# An antibody Fv against a Chloroflexota DUF4404 family protein

## The target and its site

The target is a DUF4404 family protein from Chloroflexota, a small, largely helical protein; the sequence below may be one domain of it. The binder is an antibody Fv, a heavy-chain and a light-chain variable domain. Every structure, contact and ranking described here is computed, and none has been measured in the laboratory.

Target sequence: MAPEPLKKLQQEIEKTQASNDEQAASMADLRDHIQRAIDEPENAPGLLEALRDSFAQFQADHPQLAAAIQSAVDFLAESGV

Starting design: VH: EVQLQESGAELMKPGASVKISCKATGYTYTNNWIEWIKQRPGHSLEWIGEININKGKAYYNEKVKGKVTFTADASSNTAYMQLSSLTSEDSAVYYCARDEDFESYWGQGTTLTVSS VL: DIELTQSPATLSVTPGDSVSLSCRASQSVYSYLHWYQQKSHESPRLLIKYVTHLVSGIPSRFSGSGSGTDFTLSINSVETEDFGVYFCQQDMFETDTFGGGTKLDIK

This is the structural model for those sequences.
């Protein structure tokens, strides 16, 4: 079972309409990193880095997705990642 | 301009079923989520769930399982909520809503009265 | 489910007073805490999204603060059109929840 902040992030990615191709690619990349981290906890550091790298891109146009990214970052940091 | 238009008020008997509609106008997106909210007189707001009009995927409040079914018609950009086996506890105003990044749009509400 | 507890239940004030309305979550909702206003016979109106983001068209006398489990809606110098019921809402979890509301009444 995925942790609640990661489940919320998956839902927010599903609900977000990318404003451009760069965002669409970043969202696809995040989906993949999330699934890998759920499947194997050893992938959590890679997810954390991908989240931090993508955050600024979404702040202006997609604050709900940006909030989900920040919440996932906070969750992973609290978990010792 | 985004607008959500709900179907009219309903007066129903216990045990019946009713279907409430919510037509969205002013935009056409492929990723179109509509939420449903219940408000009984003198009570707070209760989230019922949400449906994607285009994909038909739905999420329900666990407390309404067996009571509520969501459907949608993408060609008319309309979401539907069906309530079954009506009781007096189903008497409420039912809102549909669309949450956007910086805005929230609400229907005018559909009043459902369940009376013997 | 996440419980949101709002206090006080009713707040009676005179126009010009400044007020703070409290919302407490039973567990962290991170920044997924939003504030709505509902006037009699109207649909709810979003005031503040993600704890602090004032929605376009909402007067600047409204502000939000807090984090995690404790959140506050502040109204600086209440005006007569501000009277009504205020709800907090969280959508961090699969099931969204609303607080019980705070009624802002004229004294």
């Amino acid at each position: 079972m995925a942790p609640e902040p990661l489940k919320k992030l998956q839902q927010e990615i599903e609900k977000t309409q990318a404003s451009n191709d760069e965002q669409a690619a970043s969202m696809a990349d995040l989906r993949d990193h999330i699934q890998r981290a759920i499947d194997e906890p050893e992938n959590a550091p890679g997810l954390l880095e991908a989240l931090r790298d993508s955050f600024a891109q979404f702040q202006a146009d997609h604050p709900q997705l940006a909030a989900a990214i920040q919440s996932a970052v906070d969750f992973l940091a609290e978990s010792g990642v | 301009e985004v607008q959500l238009q709900e179907s009219g008020a309903e007066l129903m008997k216990p045990g019946a079923s009713v279907k409430i509609s919510c037509k969205a106008t002013g935009y056409t997106y492929t990723n179109n989520w509509i939420e449903w909210i219940k408000q009984r007189p003198g009570h707070s707001l209760e989230w019922i769930g949400e449906i994607n009009i285009n994909k038909g995927k739905a999420y329900y409040n666990e407390k309404v399982k067996g009571k509520v079914t969501f459907t949608a018609d993408a060609s008319s950009n309309t979401a539907y909520m069906q309530l079954s086996s009506l009781t007096s506890e189903d008497s409420a105003v039912y809102y549909c809503a669309r949450d956007e990044d910086f805005e929230s749009y609400w229907g005018q509400g559909t009043t459902l009265t369940v009376s013997s | 489910d996440i419980e949101l507890t709002q206090s006080p239940a009713t707040l009676s004030v005179t126009p010009g007073d400044s007020v703070s309305l409290s919302c407490r979550a039973s567990q962290s909702v991170y920044s997924y805490l939003h504030w709505y206003q509902q006037k009699s016979h109207e649909s709810p109106r979003l005031l503040i999204k993600y704890v602090t983001h004032l929605v376009s068209g909402i007067p600047s006398r409204f502000s939000g603060s807090g984090s995690g489990t404790d959140f506050t809606l502040s109204i600086n110098s209440v005006e007569t059109e501000d009277f009504g019921v205020y709800f907090c809402q969280q959508d961090m979890f699969e099931t969204d929840t609303f607080g019980g509301g705070t009624k802002l009444d004229i004294k």

Residues are numbered sequentially along each chain, not by an antibody scheme. The site is formed mostly by helical residues. One stretch runs from E4 to Q17 and mixes acids (E4, E12, E14) with lysines (K7, K8, K15). The other runs from Q59 to E78 and offers P63, Q64, A67, A68 and S71, then the acids D74 and E78.

In the starting design, heavy-chain W33 and E50 meet target K15, E50 through a salt bridge, while heavy-chain K57 and Y59 reach target E14. Heavy-chain D101 and F102 rest on target P63. In the light chain, Y30 lies against P5, S71 and D74 of the target, Y32 against K8, A67 and A68, and Y50 against P63, Q64 and A67. Light-chain D91, M92 and F93 cover the target's E4, P5 and K8.

## CDR-H3 at P63

The first design carries one replacement, heavy-chain F102W. It ranks about the same as the starting design, which stays the best design so far. F102 sits against target P63, and W102 does too. Heavy-chain E100 also gains a hydrogen bond from its backbone to target Q64, with no visible benefit. One large aromatic ring probably does the same job as the other on this proline.

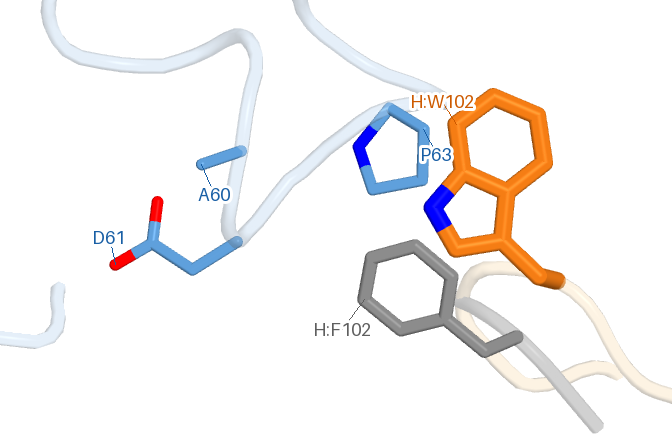
Heavy-chain F102W beside target A60, D61 and P63, with the old side chain in gray, the new one in orange and the target residues in blue. Each close-up shows one of several predicted models, with close polar atoms joined by dashes; the description keeps to bonds found in a majority of the models.

## The light-chain loops at E4, K7 and K8

The next design combines four light-chain replacements: S31G, Y50R, M92F and F93H. It ranks worse, so the starting design is kept. Before the change, Y50 packs on target P63, Q64 and A67, M92 on P5 and K8, and F93 on E4, while S31 only grazes A67 and S71. The model gives no trustworthy placement for any of the new side chains. The loss may come partly from giving up the tyrosine's packing at position 50, but the four changes cannot be separated.

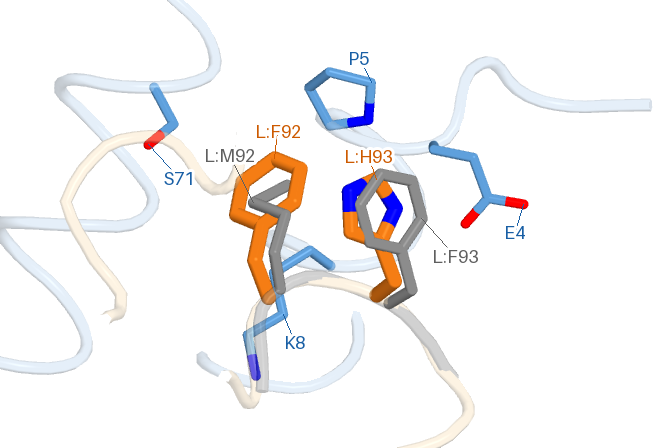
Light-chain M92F and F93H, laid onto the earlier design's pose, near target E4, P5, K8 and S71.

Light-chain E94R is tried alone, and its predicted effect is negative; the best design so far does not change. E94 is at the edge of the interface, lightly touching target E4, K7 and Q11. The arginine has no reliably modelled position. A likely reason for the drop is charge, since the replacement puts a positive side chain near K7 where an acid had been.

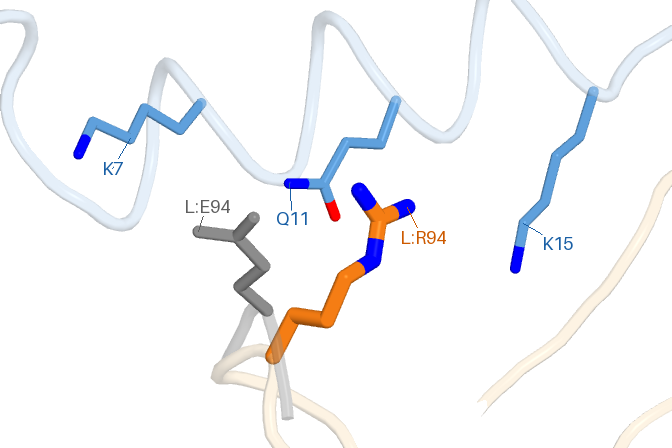
Light-chain E94R near target K7, Q11 and K15.

## CDR-H2 at E14

Heavy-chain Y59H leaves the ranking essentially unchanged, and the starting design is again retained. Y59 hydrogen-bonds to target E14, and H59 makes no lasting contact with the target. The lost bond seems to cost little, perhaps because heavy-chain K57 already holds E14 through a salt bridge.

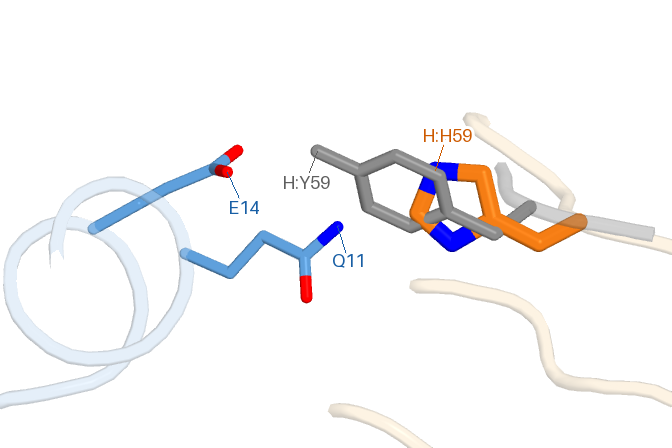
Heavy-chain Y59H near target Q11 and E14.

## CDR-H3 and CDR-L1 changed together

Heavy-chain D101S and light-chain Y32R come as a pair. The pair is predicted to weaken binding, and the best design so far stands. D101 packs on target P63. Y32 packs on K8, A67 and A68, and its side chain hydrogen-bonds to the backbone of Q64 and A68. Neither new residue is placed with confidence. An arginine at position 32 would bring positive charge towards K8, which may contribute, though the pair does not show which change matters more.

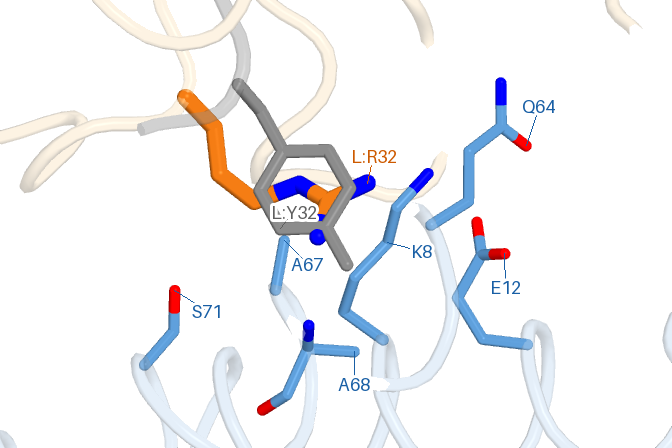
Light-chain Y32R near target K8, E12, Q64, A67, A68 and S71.

A second pair joins heavy-chain F102D to light-chain Y30L. This design is inferior by the score and is not carried forward. F102 packs on target P63, and Y30 on P5, S71 and D74; the model is unsure where either replacement goes. A small, charged aspartate is a poor substitute for an aromatic ring against proline, which is a plausible part of the loss, but the effect of Y30L cannot be read separately.

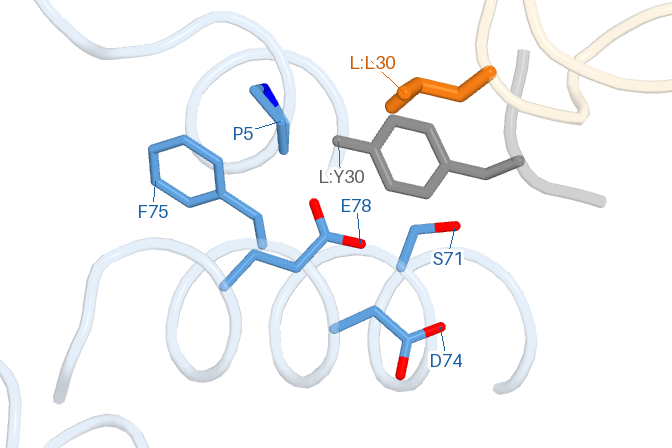
Light-chain Y30L near target P5, S71, D74, F75 and E78.

## CDR-L1 along S71, D74 and E78

The next design has a single replacement, light-chain S31Y. It ranks far better than the starting design and becomes the best design so far. S31 merely brushes target A67 and S71. Y31 packs on Q70, S71 and D74, hydrogen-bonds to D74, and makes a further hydrogen bond from its own backbone to S71.

The whole pose shifts as well. Light-chain Y30 gains a hydrogen bond to E78, H53 now packs on P63, and M92 reaches E4. On the heavy chain, W33 and E50 lose their contacts with K15, and K57 loses its salt bridge with E14. The large gain despite those losses suggests that a broad aromatic side chain suits this surface much better than a small serine.

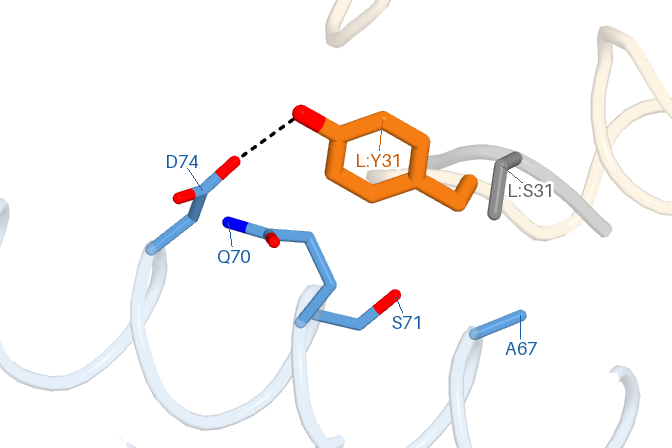
Light-chain S31Y near target A67, Q70, S71 and D74.

Built on that design, the next one makes four light-chain replacements: Y31R, Y50K, H53P and E94P. It ranks far worse, and the Y31 design is kept. Y31 has the contacts just described, Y50 packs on target Q64 and A67, H53 packs on P63, and E94 has no steady partner. None of the four new side chains settles into a dependable position. Two tyrosines that pack on the target are lost together, which may explain much of the fall, but this design cannot divide the blame.

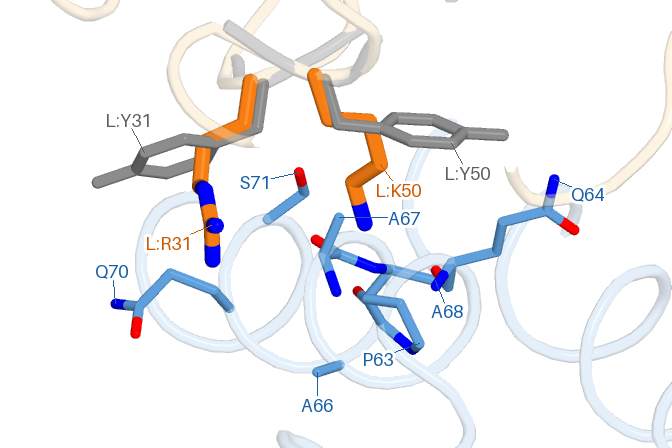
Light-chain Y31R and Y50K, laid onto the earlier design's pose, near target P63, Q64, A66, A67, A68, Q70 and S71.

Light-chain Y30F and Y32R are then made together. The predicted effect is strongly negative, and the best design so far remains in place. Y30 packs on target P5, S71, D74 and F75 and hydrogen-bonds to E78; Y32 packs on K8 and S71. Both replacements are modelled without confidence. Phenylalanine keeps the ring but has no hydroxyl to bond to E78, and arginine again brings positive charge near K8. Either could contribute.

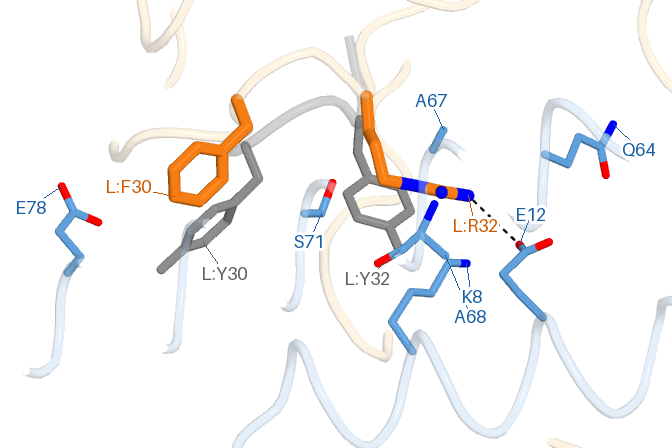
Light-chain Y30F and Y32R near target K8, E12, Q64, A67, A68, S71 and E78.

Light-chain S28L ranks worse and is not adopted. S28 lies at the rim, where it only grazes target E78, and L28 does the same. The contacts offer no explanation for the drop.

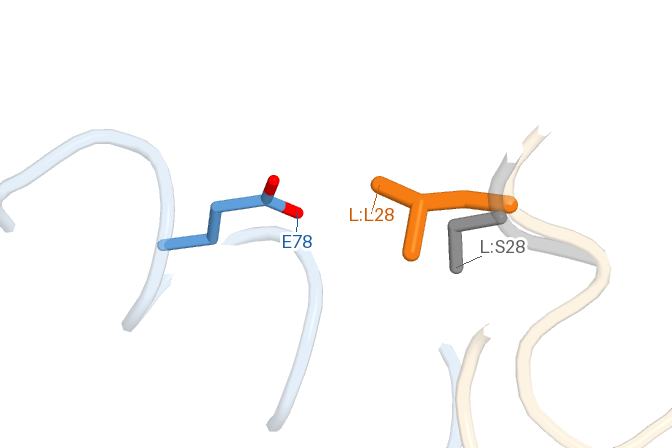
Light-chain S28L beside target E78.

Light-chain S28A, at the same position, is also expected to hurt, so S28 stays. A28 loses the slight touch on target E78, and light-chain H53 no longer packs on P63. Yet the side chain of light-chain Y32 gains a hydrogen bond to the backbone of A68, and light-chain E94 gains a salt bridge with K7. With contacts both won and lost, the cause of the result is unclear.

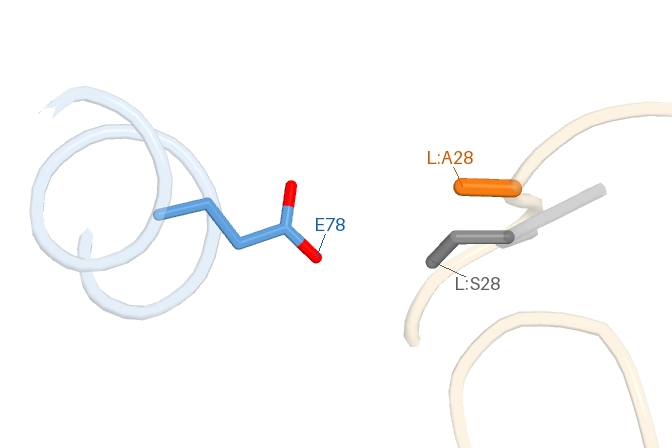
Light-chain S28A beside target E78.

Light-chain Y31R now appears alone. It ranks far worse, and the best design so far keeps its tyrosine. This isolates a change seen earlier only in a group. Y31 packs on target Q70, S71 and D74 and hydrogen-bonds to D74, whereas R31 has no reliable placement. Positive charge might seem welcome beside D74, but the prediction suggests that it does not make up for the lost aromatic packing.

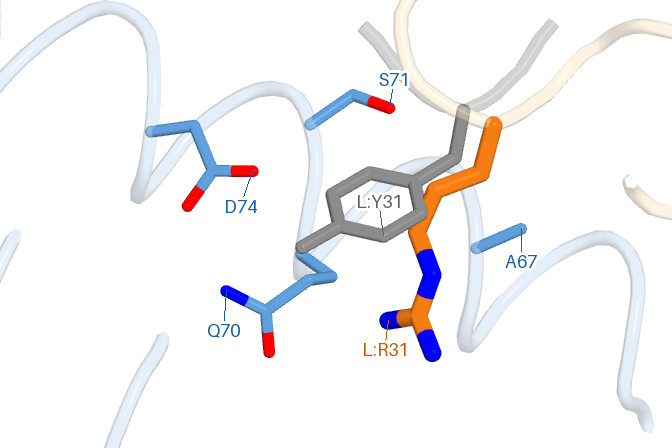
Light-chain Y31R near target A67, Q70, S71 and D74.

Light-chain Y30R with E94I is another pair that falls far behind, and it is set aside. Y30 packs on target P5, S71, D74 and F75 and bonds to E78, while E94 has no steady contact. Neither new side chain is confidently positioned. Losing the aromatic ring at position 30 is a reasonable suspect, though E94I may share the cost.

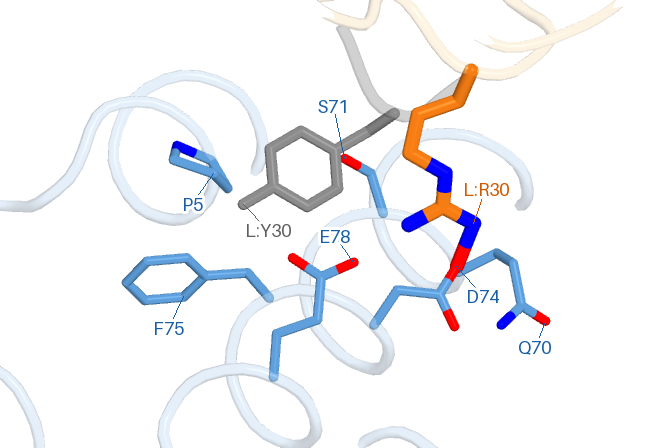
Light-chain Y30R near target P5, Q70, S71, D74, F75 and E78.

Light-chain M92Y, a single replacement in CDR-L3, is predicted to weaken binding greatly, so M92 is kept. M92 packs on target E4, P5 and K8. Y92 still packs on E4 and K8, and its backbone hydrogen-bonds to K8, but it leaves P5. Nearby, light-chain Y30 loses its bond to E78, and Y31 loses its backbone bond to S71. The bulkier side chain may disturb the neighbouring CDR-L1.

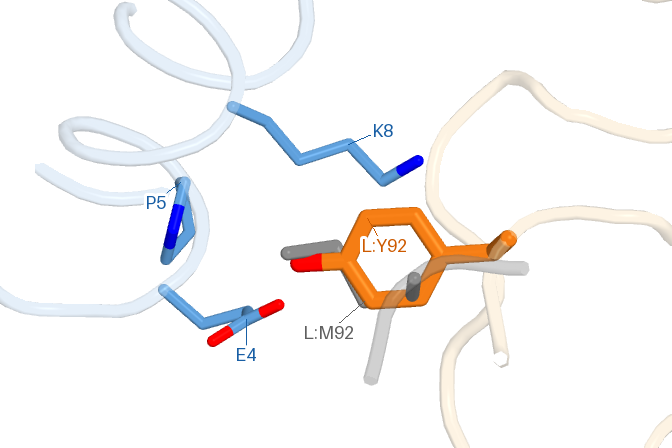
Light-chain M92Y near target E4, P5 and K8.

## CDR-H3 at E12, K15 and Q64

Heavy-chain D99N and E100R are made together. This design ranks better and becomes the best design so far. Position 99 has no steady target contact before or after. E100 has none either, but R100 forms a salt bridge with target E12, packs on K15 and Q64, and hydrogen-bonds to T16, although it also sits close to the like charge of K15.

In CDR-H1, T30 gains a hydrogen bond to Q17, and N31 packs on Q17 and bonds through its side chain to the backbone of K15. In the light chain, the backbone bond from Y31 to S71, the packing of H53 on P63 and that of M92 on E4 are lost. The opposite charges of R100 and E12 probably help, but D99N is never tested apart from E100R.

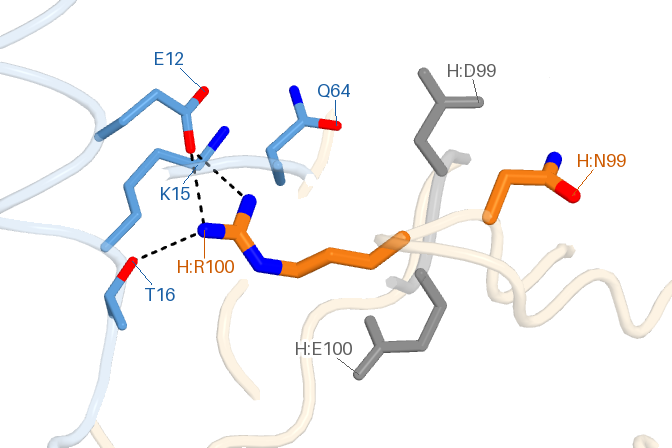
Heavy-chain E100R and D99N near target E12, K15, T16 and Q64.

## CDR-L3 and CDR-L2 at K7, K8 and Q64

Light-chain M92L and F93D together make no real difference to the ranking, and the best design so far is unchanged. M92 packs on target P5 and K8; L92 packs on E4 and P5. F93 packs on E4, while D93 scarcely reaches it. Light-chain D91 gains a salt bridge with K8 and E94 a hydrogen bond to Q11, but heavy-chain R100 loses its bond to T16 and D101 its bond to the backbone of Q64. These gains and losses may roughly cancel.

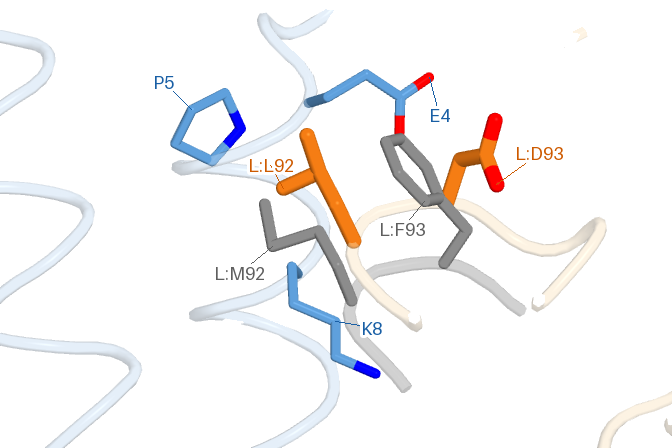
Light-chain M92L and F93D near target E4, P5 and K8.

Light-chain M92L on its own is also neutral by the score, so M92 remains for now. L92 packs on target E4 and K8. Light-chain E94 gains a salt bridge with K7, but heavy-chain D101 loses its contacts with P63 and the backbone of Q64, and R100 again loses T16. Leucine and methionine are both flexible and greasy, which probably makes them interchangeable here.

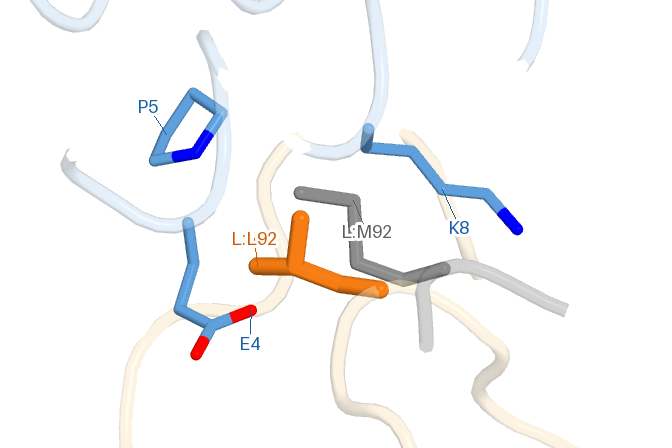
Light-chain M92L near target E4, P5 and K8.

The last design joins four light-chain replacements: Y50H, M92L, F93D and E94D. It is superior by the score and becomes the best design so far. Y50 packs on target P63, Q64 and A67 and hydrogen-bonds to Q64; H50 keeps only the packing on Q64 and A67. L92 packs on E4 and P5, D93 scarcely touches E4, and D94 forms a salt bridge with K7. Heavy-chain D101 exchanges its packing on P63 for new hydrogen bonds to Q64.

Since M92L with F93D is neutral, the gain appears to depend on adding Y50H, E94D or both. The salt bridge with K7 is not a full explanation, because E94 makes one in the M92L design without any improvement.

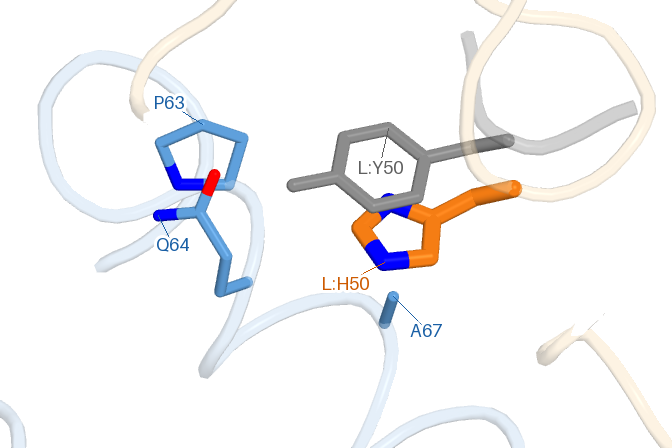
Light-chain Y50H near target P63, Q64 and A67.

This last design is the overall best, and it ranks far better than the starting design. It differs at heavy-chain D99N and E100R and at light-chain S31Y, Y50H, M92L, F93D and E94D. In its predicted interface, heavy-chain W33 and E50 contact K15, and K57 and Y59 contact E14.

Final design: VH: EVQLQESGAELMKPGASVKISCKATGYTYTNNWIEWIKQRPGHSLEWIGEININKGKAYYNEKVKGKVTFTADASSNTAYMQLSSLTSEDSAVYYCARNRDFESYWGQGTTLTVSS VL: DIELTQSPATLSVTPGDSVSLSCRASQSVYYYLHWYQQKSHESPRLLIKHVTHLVSGIPSRFSGSGSGTDFTLSINSVETEDFGVYFCQQDLDDTDTFGGGTKLDIK

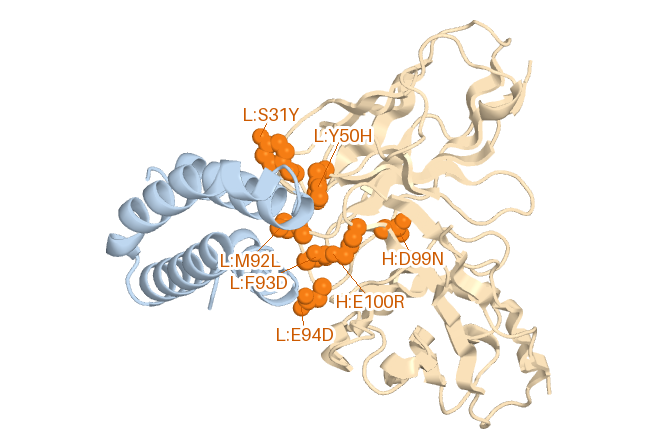
The whole final complex, with the target in pale blue, the binder in pale orange, and the side chains that differ from the start as orange spheres.

## What this target wants from a binder

The predictions favor an aromatic CDR-L1. Tyrosine at light-chain 31 has the clearest support: replacing serine with it helps greatly, and replacing it with arginine hurts greatly. Tyrosines at light-chain 30 and 32, over P5, S71, E78 and K8 of the target, also look worth keeping, though every change there was made alongside another. Serine at light-chain 28 is best left alone, for reasons the contacts do not show.

At light-chain 92, facing E4, P5 and K8, a flexible hydrophobic side chain is favored. Methionine and leucine rank alike, and tyrosine is much worse. Near target K7, light-chain 94 favors an acid; arginine there is harmful on its own. Histidine is acceptable at light-chain 50 within the final combination, while arginine and lysine appear only in groups that rank worse.

On the heavy chain, arginine at position 100 is favored for its match with target E12, with the caution that it arrived together with D99N. An aromatic residue at 102 suits P63, whether phenylalanine or tryptophan. Position 59 tolerates histidine as well as tyrosine. W33, E50 and K57 match K15 and E14 sensibly in the final model, but no replacement tests them.

The main thing to avoid is trading a well-packed light-chain tyrosine for a positive charge. The acids on this target make that look attractive, yet at position 31, where it is tested alone, the predicted cost is large.